# Mutating a minibinder against an LprI-like domain

The target is the lysozyme inhibitor LprI-like N-terminal domain-containing protein from Ralstonia solanacearum.

Target sequence: MKICASYHWEKEDIRLNRLYARSMEKAKEMGFETLLVQAQRAWLTYRDAVCLYEGQIGTGGGAYEGLYMLSCMETLTKERADHLAADLRE

Starting binder sequence: NSDEEDSEEEIMEAFIKAYAAMSNMIIKRLKEGGFDEKDLEKDVDDVLKEIFKDLSKETQEMLLRLFKKMFEVLLSVYKALSQ

Computed backbone of the complex, before any changes:
Amino acid sequence: MKICASYHWEKEDIRLNRLYARSMEKAKEMGFETLLVQAQRAWLTYRDAVCLYEGQIGTGGGAYEGLYMLSCMETLTKERADHLAADLRE
Amino acid sequence: NSDEEDSEEEIMEAFIKAYAAMSNMIIKRLKEGGFDEKDLEKDVDDVLKEIFKDLSKETQEMLLRLFKKMFEVLLSVYKALSQ
Repeated sequence: MKICASYHWEKEDIRLNRLYARSMEKAKEMGFETLLVQAQRAWLTYRDAVCLYEGQIGTGGGAYEGLYMLSCMETLTKERADHLAADLRE
Repeated sequence: NSDEEDSEEEIMEAFIKAYAAMSNMIIKRLKEGGFDEKDLEKDVDDVLKEIFKDLSKETQEMLLRLFKKMFEVLLSVYKALSQ
């Protein structure tokens, strides 16, 4: 597992924020922005909790806990971005 | 010549040390209670800067940016786990 994962999470986070902003514009036009806000808050809570959990279970609480957490953060952030992109038909 | 590039091993060692220090500081302050989150954030930032001091400027900036995000995640999750 490489430290470059920190860079990849940041790239996916930037991409997610762009897609979320576009998704929010669409949701506001349709009158459903509150549903999107609630979905995103729930997803953030899930991502953060599960990725800390996977860091611990993947290492037994060992020295590489943070690296496993980062790998999870990248994976889940990419998946959420892909989901929003699909909703926008991208 | 100018050898400012860090090896992957040096970055890995610094990351592991920094994560452990930050995690332990958060857990300790939550157990003790009665702390200002901004004071904790600054104290963590100061420790991380010391751990990263011998790395290139570019690597320090990248790691500090990353760890500010990780601090928010860990603090949020551990707060939810504590009463």

All structures and outcomes here are computed predictions, with no experimental confirmation.

## 1. A18G

Relative to the starting design, A18G leaves the predicted association with the target about the same. Position 18 lies in the binder's first helix and makes no steady target contact as alanine or glycine. Glycine generally destabilizes helices, but no clear cost appears here. The starting design remains the current lead.

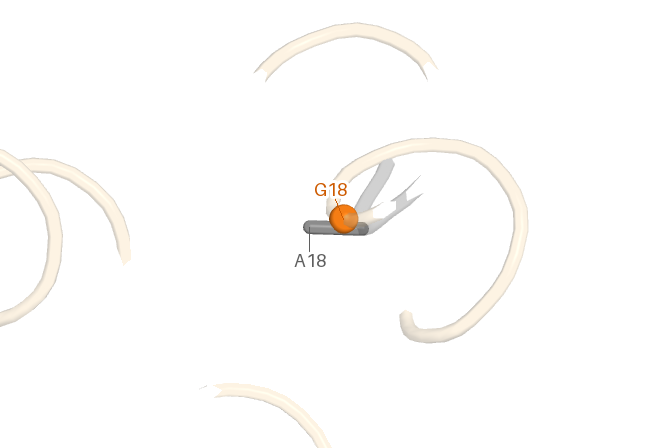
The A18G site, with no target residue near enough to draw; close-ups show old side chains in gray, new ones in orange and target residues in blue. In every panel, a dashed line is a polar contact in that particular model; the text goes by what most predictions agree on, which may be fewer bonds.

## 2. E8L

The E8L mutant is predicted to bind less strongly than the current lead. Glu8, early in helix 1, rests against the target's Lys2, whereas leucine only grazes the target's Ile3. In this background, the leucine seems to give up a contact without finding a snug hydrophobic replacement. The mutation is dropped.

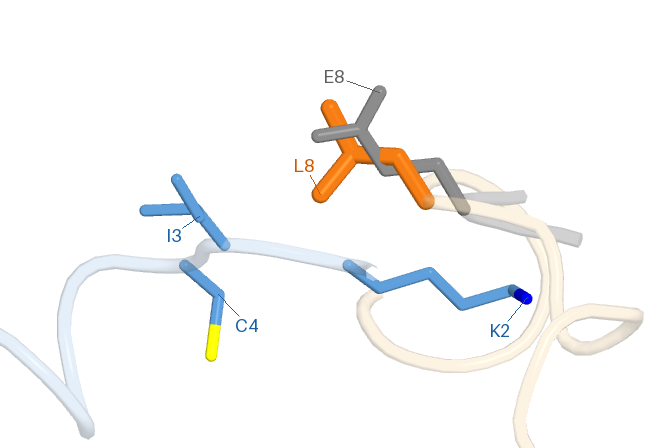
E8L beside the target's Lys2, Ile3 and Cys4.

## 3. K28E

Under K28E, predicted binding is essentially unaffected. Neither side chain at this helix 1 position has a lasting contact with the target, which probably explains why reversing the charge matters so little. The binder's Glu8 picks up a contact with the target's Met1, to no evident benefit. The current lead stands.

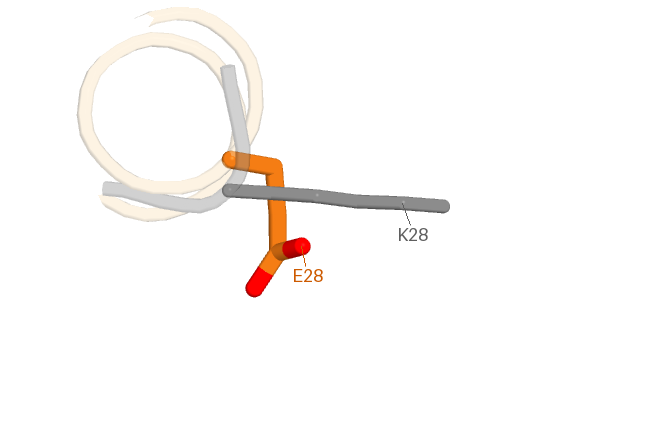
The K28E site, with no target residue close enough to draw.

## 4. A20N, L48A, M70L and K79L

Together, A20N, L48A, M70L and K79L strengthen the predicted association. In helix 1, Ala20 had no steady partner, but the amide of Asn20 forms a hydrogen bond to the backbone of the target's Ala63. In helix 3, Met70 lay against the target's Leu70, and the branched leucine replacing it meets the target's Trp9 and Met69 instead. Binder positions 48, in helix 2, and 79, in helix 3, stay out of contact.

Elsewhere, the binder's Ile16 gains the target's Leu67, while its Tyr19 loses a hydrogen bond to the target's Glu65. Asn20 and the new leucine at 70 are plausible contributors, though neither is tested alone. All four mutations enter the current lead.

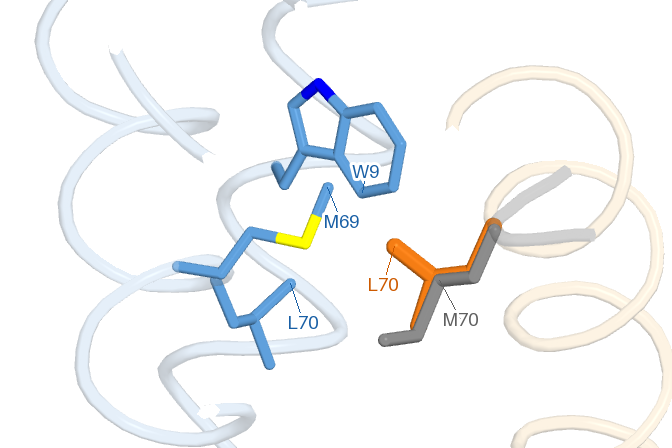
M70L with the target's Trp9, Met69 and Leu70.

## 5. L66F

The L66F mutant is expected to bind far less strongly than the current lead. Leu66, in helix 3, sits against the target's Trp9 and Leu70. Phenylalanine keeps these partners and reaches the target's Met73, and the binder's Tyr19 regains its hydrogen bond.

Along helix 3, however, Lys69 loses its salt bridge to the target's Asp13, the binder's Leu70 leaves the target's Trp9, and Val77 leaves the target's Asp48. The larger ring may wedge the helix out of position, so that a local gain costs contacts farther along. Leu66 stays.

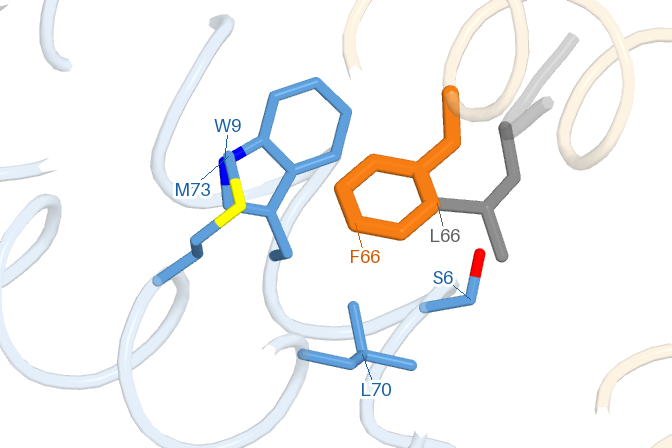
L66F among the target's Ser6, Trp9, Leu70 and Met73.

## 6. F15Y, I16Y, K69V and L74K

With F15Y, I16Y, K69V and L74K, predicted binding is much worse, and the binder cannot be placed reliably on the target. In the current lead, Phe15 covers the target's Gly66, Leu67 and Leu70, and Ile16 meets its Tyr64 and Leu67. In helix 3, Lys69 pairs with the target's Asp13, and Leu74 contacts its Leu52 and Met69.

The mutant adds hydroxyl groups and a charge to largely hydrophobic surfaces and removes a salt bridge. Any of these could be responsible, and none is kept.

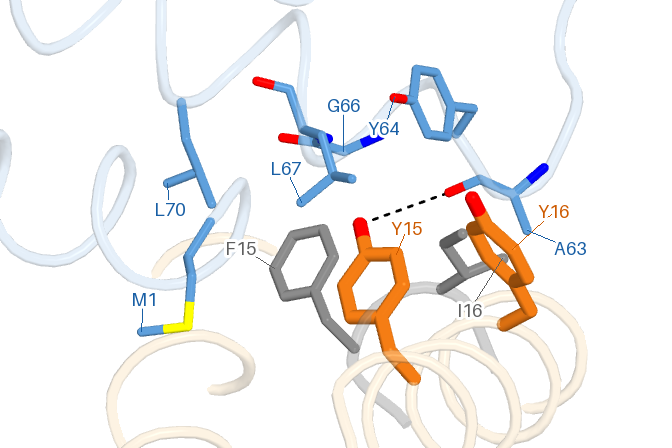
F15Y and I16Y near the target's Ala63, Tyr64, Gly66, Leu67 and Leu70.

## 7. Y19F, L66P and V73A

Relative to the current lead, Y19F, L66P and V73A weaken the modelled association. Phe19 lies on the target's Glu65, Gly66 and Met69, just as tyrosine did. Pro66 keeps the target's Trp9 but loses its Leu70. Ala73, in helix 3, retains the target's Asp48 but no longer reaches Met69 or Met73.

Proline lacks the backbone NH that a helix uses for hydrogen bonding, making it a natural suspect, although the three effects cannot be separated. The mutant is set aside.

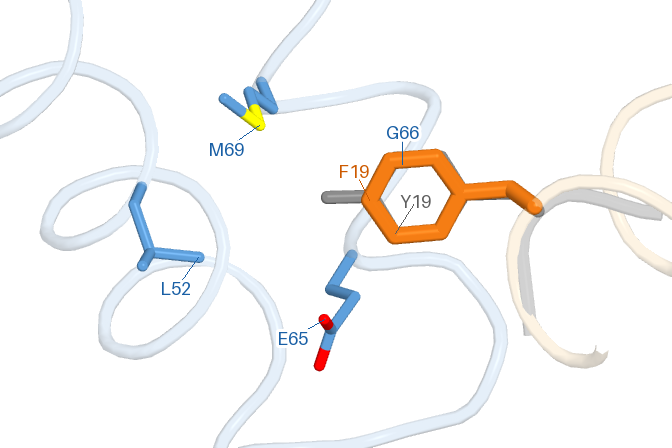
Y19F with the target's Leu52, Glu65, Gly66 and Met69.

## 8. M12E and V73A

The mutant carrying M12E and V73A is predicted to bind more strongly than the current lead. Glu12, in helix 1, leans on the target's Leu67 as methionine did, presumably through the hydrocarbon part of its side chain. Ala73 again keeps only the target's Asp48. The binder's Tyr19 recovers its hydrogen bond to the target's Glu65, while the binder's Leu70 loses the target's Met69.

These contacts do not readily explain the gain. Still, V73A is evidently compatible with improvement, which shifts suspicion in mutant 7 toward the other mutations. M12E and V73A are carried forward.

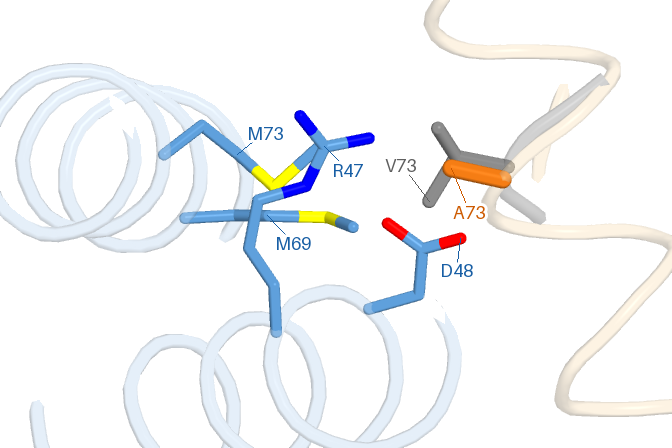
V73A near the target's Arg47, Asp48, Met69 and Met73.

## 9. M62F

Under M62F, predicted binding is better. Met62, in helix 3, only brushes the target's Glu10, while phenylalanine settles against Ser6, Tyr7 and Glu10. Its broad, rigid ring probably covers a surface that methionine left underused. The binder's Glu12 also now contacts the target's Ile3 and hydrogen-bonds to its backbone.

This single mutation earns the credit and joins the current lead. Compare position 66, one helical turn away, where the same ring is costly.

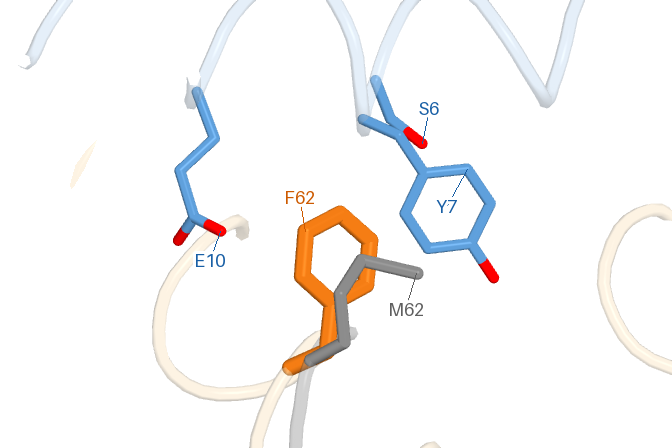
M62F against the target's Ser6, Tyr7 and Glu10.

## 10. I11L, F15E, I16W and L74E

The combination of I11L, F15E, I16W and L74E greatly weakens the predicted association, leaving no dependable bound arrangement. Ile11 only skims the target's Ile3 and Tyr7, but Phe15 is well engaged with its Ile3, Gly66, Leu67 and Leu70, and Leu74 touches its Met69.

Glutamates at 15 and 74 would have to shed water to face hydrophobic partners, and tryptophan at 16 might crowd the target's Tyr64 and Leu67. The blame cannot be divided, and the current lead is retained.

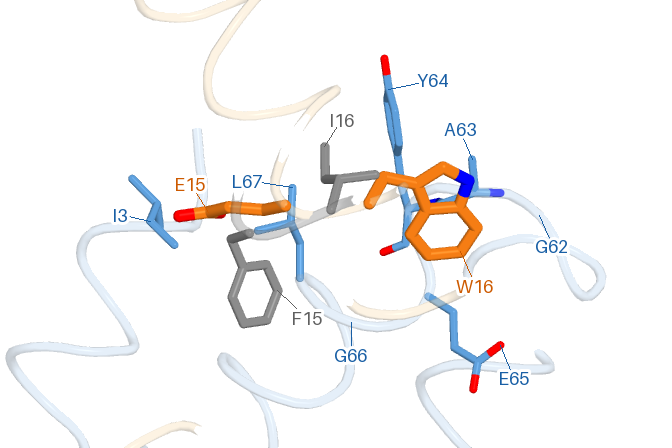
F15E and I16W laid onto the earlier design's pose, near the target's Ile3, Tyr64, Gly66 and Leu67.

## 11. E8L, L30V and L66I

The mutant with E8L, L30V and L66I is expected to bind more strongly than the current lead. Glu8 by now makes only glancing contact with the start of the target chain, whereas Leu8 nestles against the target's Met1 and Cys4. Position 30, in helix 1, is out of contact before and after. Ile66 keeps the target's Ser6 and Trp9 but gives up its Leu70, and the binder's Leu70 regains the target's Met69.

E8L was unfavorable in mutant 2. Intervening changes may have let leucine find hydrophobic partners, or the accompanying mutations may supply the gain. All three are carried forward.

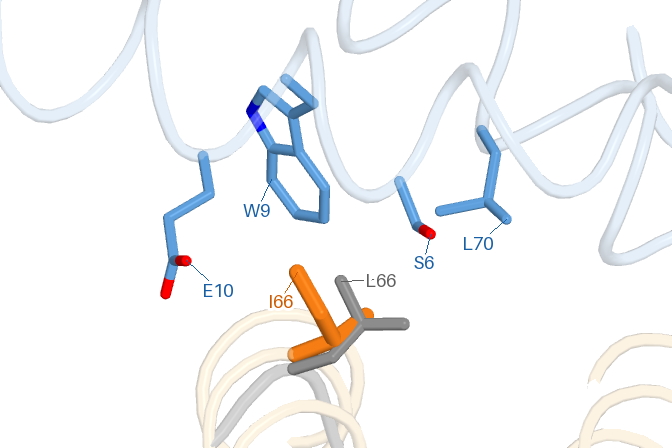
L66I with the target's Ser6, Trp9, Glu10 and Leu70.

## 12. I16M, F62Y, I66W and A73H

With I16M, F62Y, I66W and A73H, predicted binding is far worse, and no trustworthy complex emerges. All four replace residues that touch the target: Ile16 at Tyr64 and Leu67, Phe62 at Ser6, Tyr7 and Glu10, Ile66 at Ser6 and Trp9, and Ala73 at Asp48.

Since phenylalanine alone was poorly tolerated at 66, the still larger tryptophan is a likely culprit, though the others may contribute. The mutant is discarded.

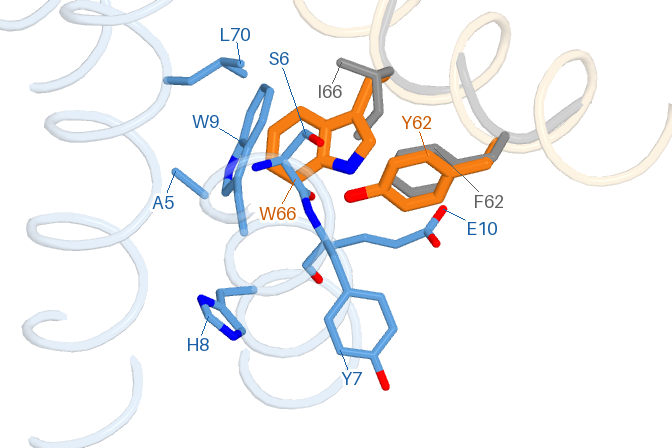
I66W and F62Y laid onto the earlier design's pose, near the target's Ser6, Tyr7, Trp9, Glu10 and Leu70.

## 13. V47T

V47T does not appreciably alter the predicted association. Threonine resembles valine in shape, with a hydroxyl replacing a methyl, and neither holds a target contact from this site in helix 2. The current lead keeps Val47.

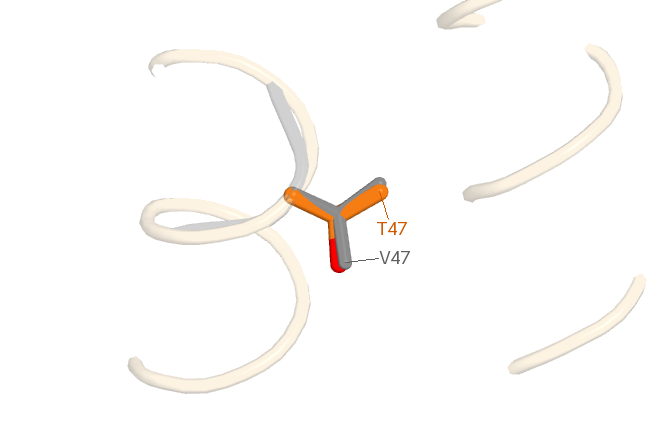
The V47T site, with no target residue within drawing range.

## 14. E12M, F15I, I66H and K69R

The mutant combining E12M, F15I, I66H and K69R is predicted to bind much less strongly than the current lead, and its placement is uncertain. Methionine cannot reproduce Glu12's hydrogen bond to the target's Ile3 backbone, and isoleucine offers the target's Leu67 and Leu70 less surface than Phe15. Histidine brings a polar ring beside the target's Trp9. Arginine preserves the charge that Lys69 presents to the target's Asp13, but changes its geometry. No single cause can be identified, and nothing is kept.

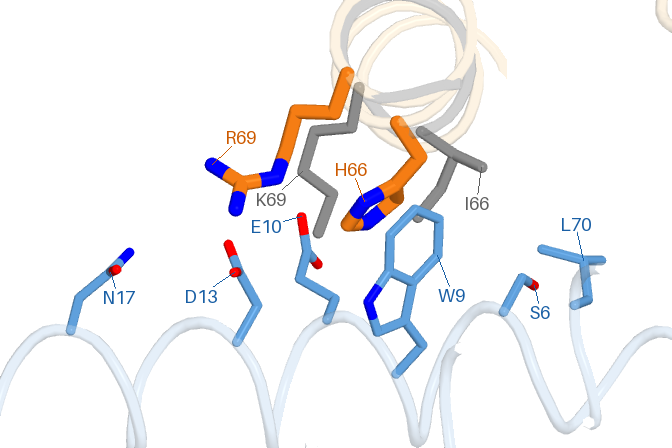
I66H and K69R laid onto the earlier design's pose, near the target's Ser6, Trp9, Glu10, Asp13 and Leu70.

## 15. I16M and V77D

Under I16M and V77D, predicted binding is much worse, with no reliable docking position. Val77, late in helix 3, rests on the target's Asp48, Ala49 and Leu52. Aspartate there would probably repel Asp48 and suit Leu52 poorly. Methionine may also fit the target's Tyr64 and Leu67 less well than Ile16 does, but it is never tested alone. Both mutations are dropped.

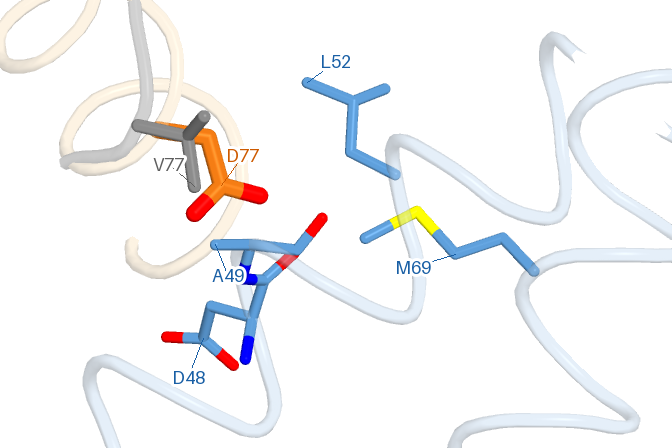
V77D laid onto the earlier design's pose, beside the target's Asp48, Ala49, Leu52 and Met69.

## 16. A21T, D43E and D45M

Relative to the current lead, A21T, D43E and D45M leave the computed association about the same. Position 21, in helix 1, and positions 43 and 45, in helix 2, have no steady target partners before or after mutation. The current lead is unchanged.

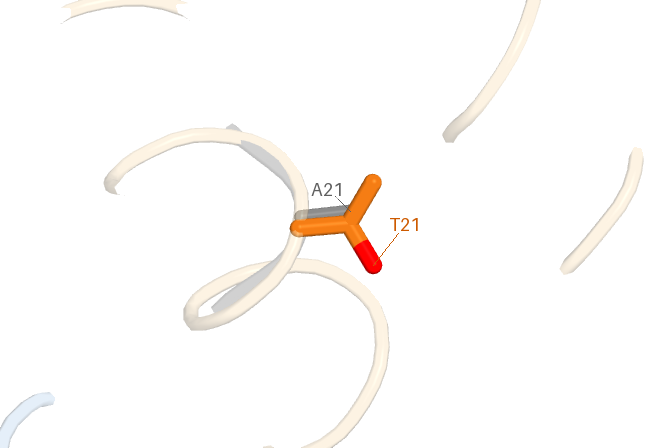
The A21T site, with no target residue near enough to show.

## The final design

The best design overall is mutant 11, which carries E8L, M12E, A20N, L30V, L48A, M62F, L66I, M70L, V73A and K79L. It is predicted to bind far better than the starting design, with a confidently modelled interface.

Final binder sequence: NSDEEDSLEEIEEAFIKAYNAMSNMIIKRVKEGGFDEKDLEKDVDDVAKEIFKDLSKETQEFLLRIFKKLFEALLSVYLALSQ

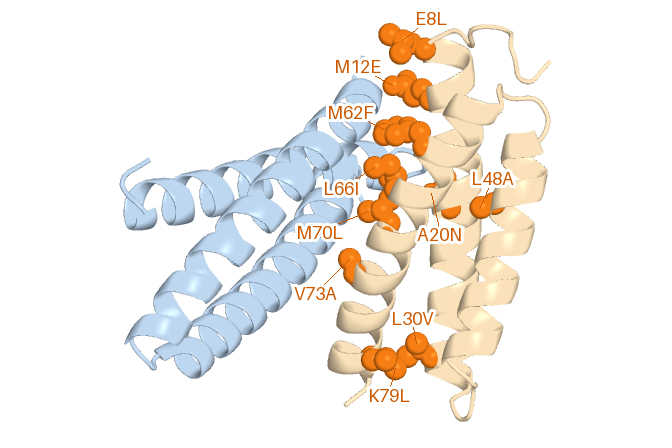
The final complex, with the target in pale blue, the binder in pale orange and side chains that differ from the start as orange spheres.

## What this target wants from a binder

The predictions favor a largely hydrophobic face built from helices 1 and 3. On helix 1, Phe15 and Ile16 cover the patch around the target's Leu67, and Tyr19 lies across its Glu65, Gly66 and Met69. Every mutant altering 15 or 16 fares far worse, though always with other changes. Glu12 and Asn20 offer polar groups to the target's backbone at Ile3 and Ala63, and Leu8 suits its Met1 and Cys4 in the final background.

On helix 3, the clearest gain comes from phenylalanine at 62, against the target's Ser6, Tyr7 and Glu10. Position 66 favors a medium aliphatic residue, leucine or isoleucine, beside the target's Trp9. The binder's Leu70, Leu74, Val77 and Tyr78 continue the packing across the target's Trp9, Met69 and Leu52, and alanine suffices at 73. Arg65 and Lys69 supply positive charges for the target's Glu10 and Asp13.

The predictions argue against phenylalanine at 66 and, on evidence from combined mutations, against other rings or proline there and charges at 15, 74 or 77. Mutations confined to sites away from the interface make little predicted difference.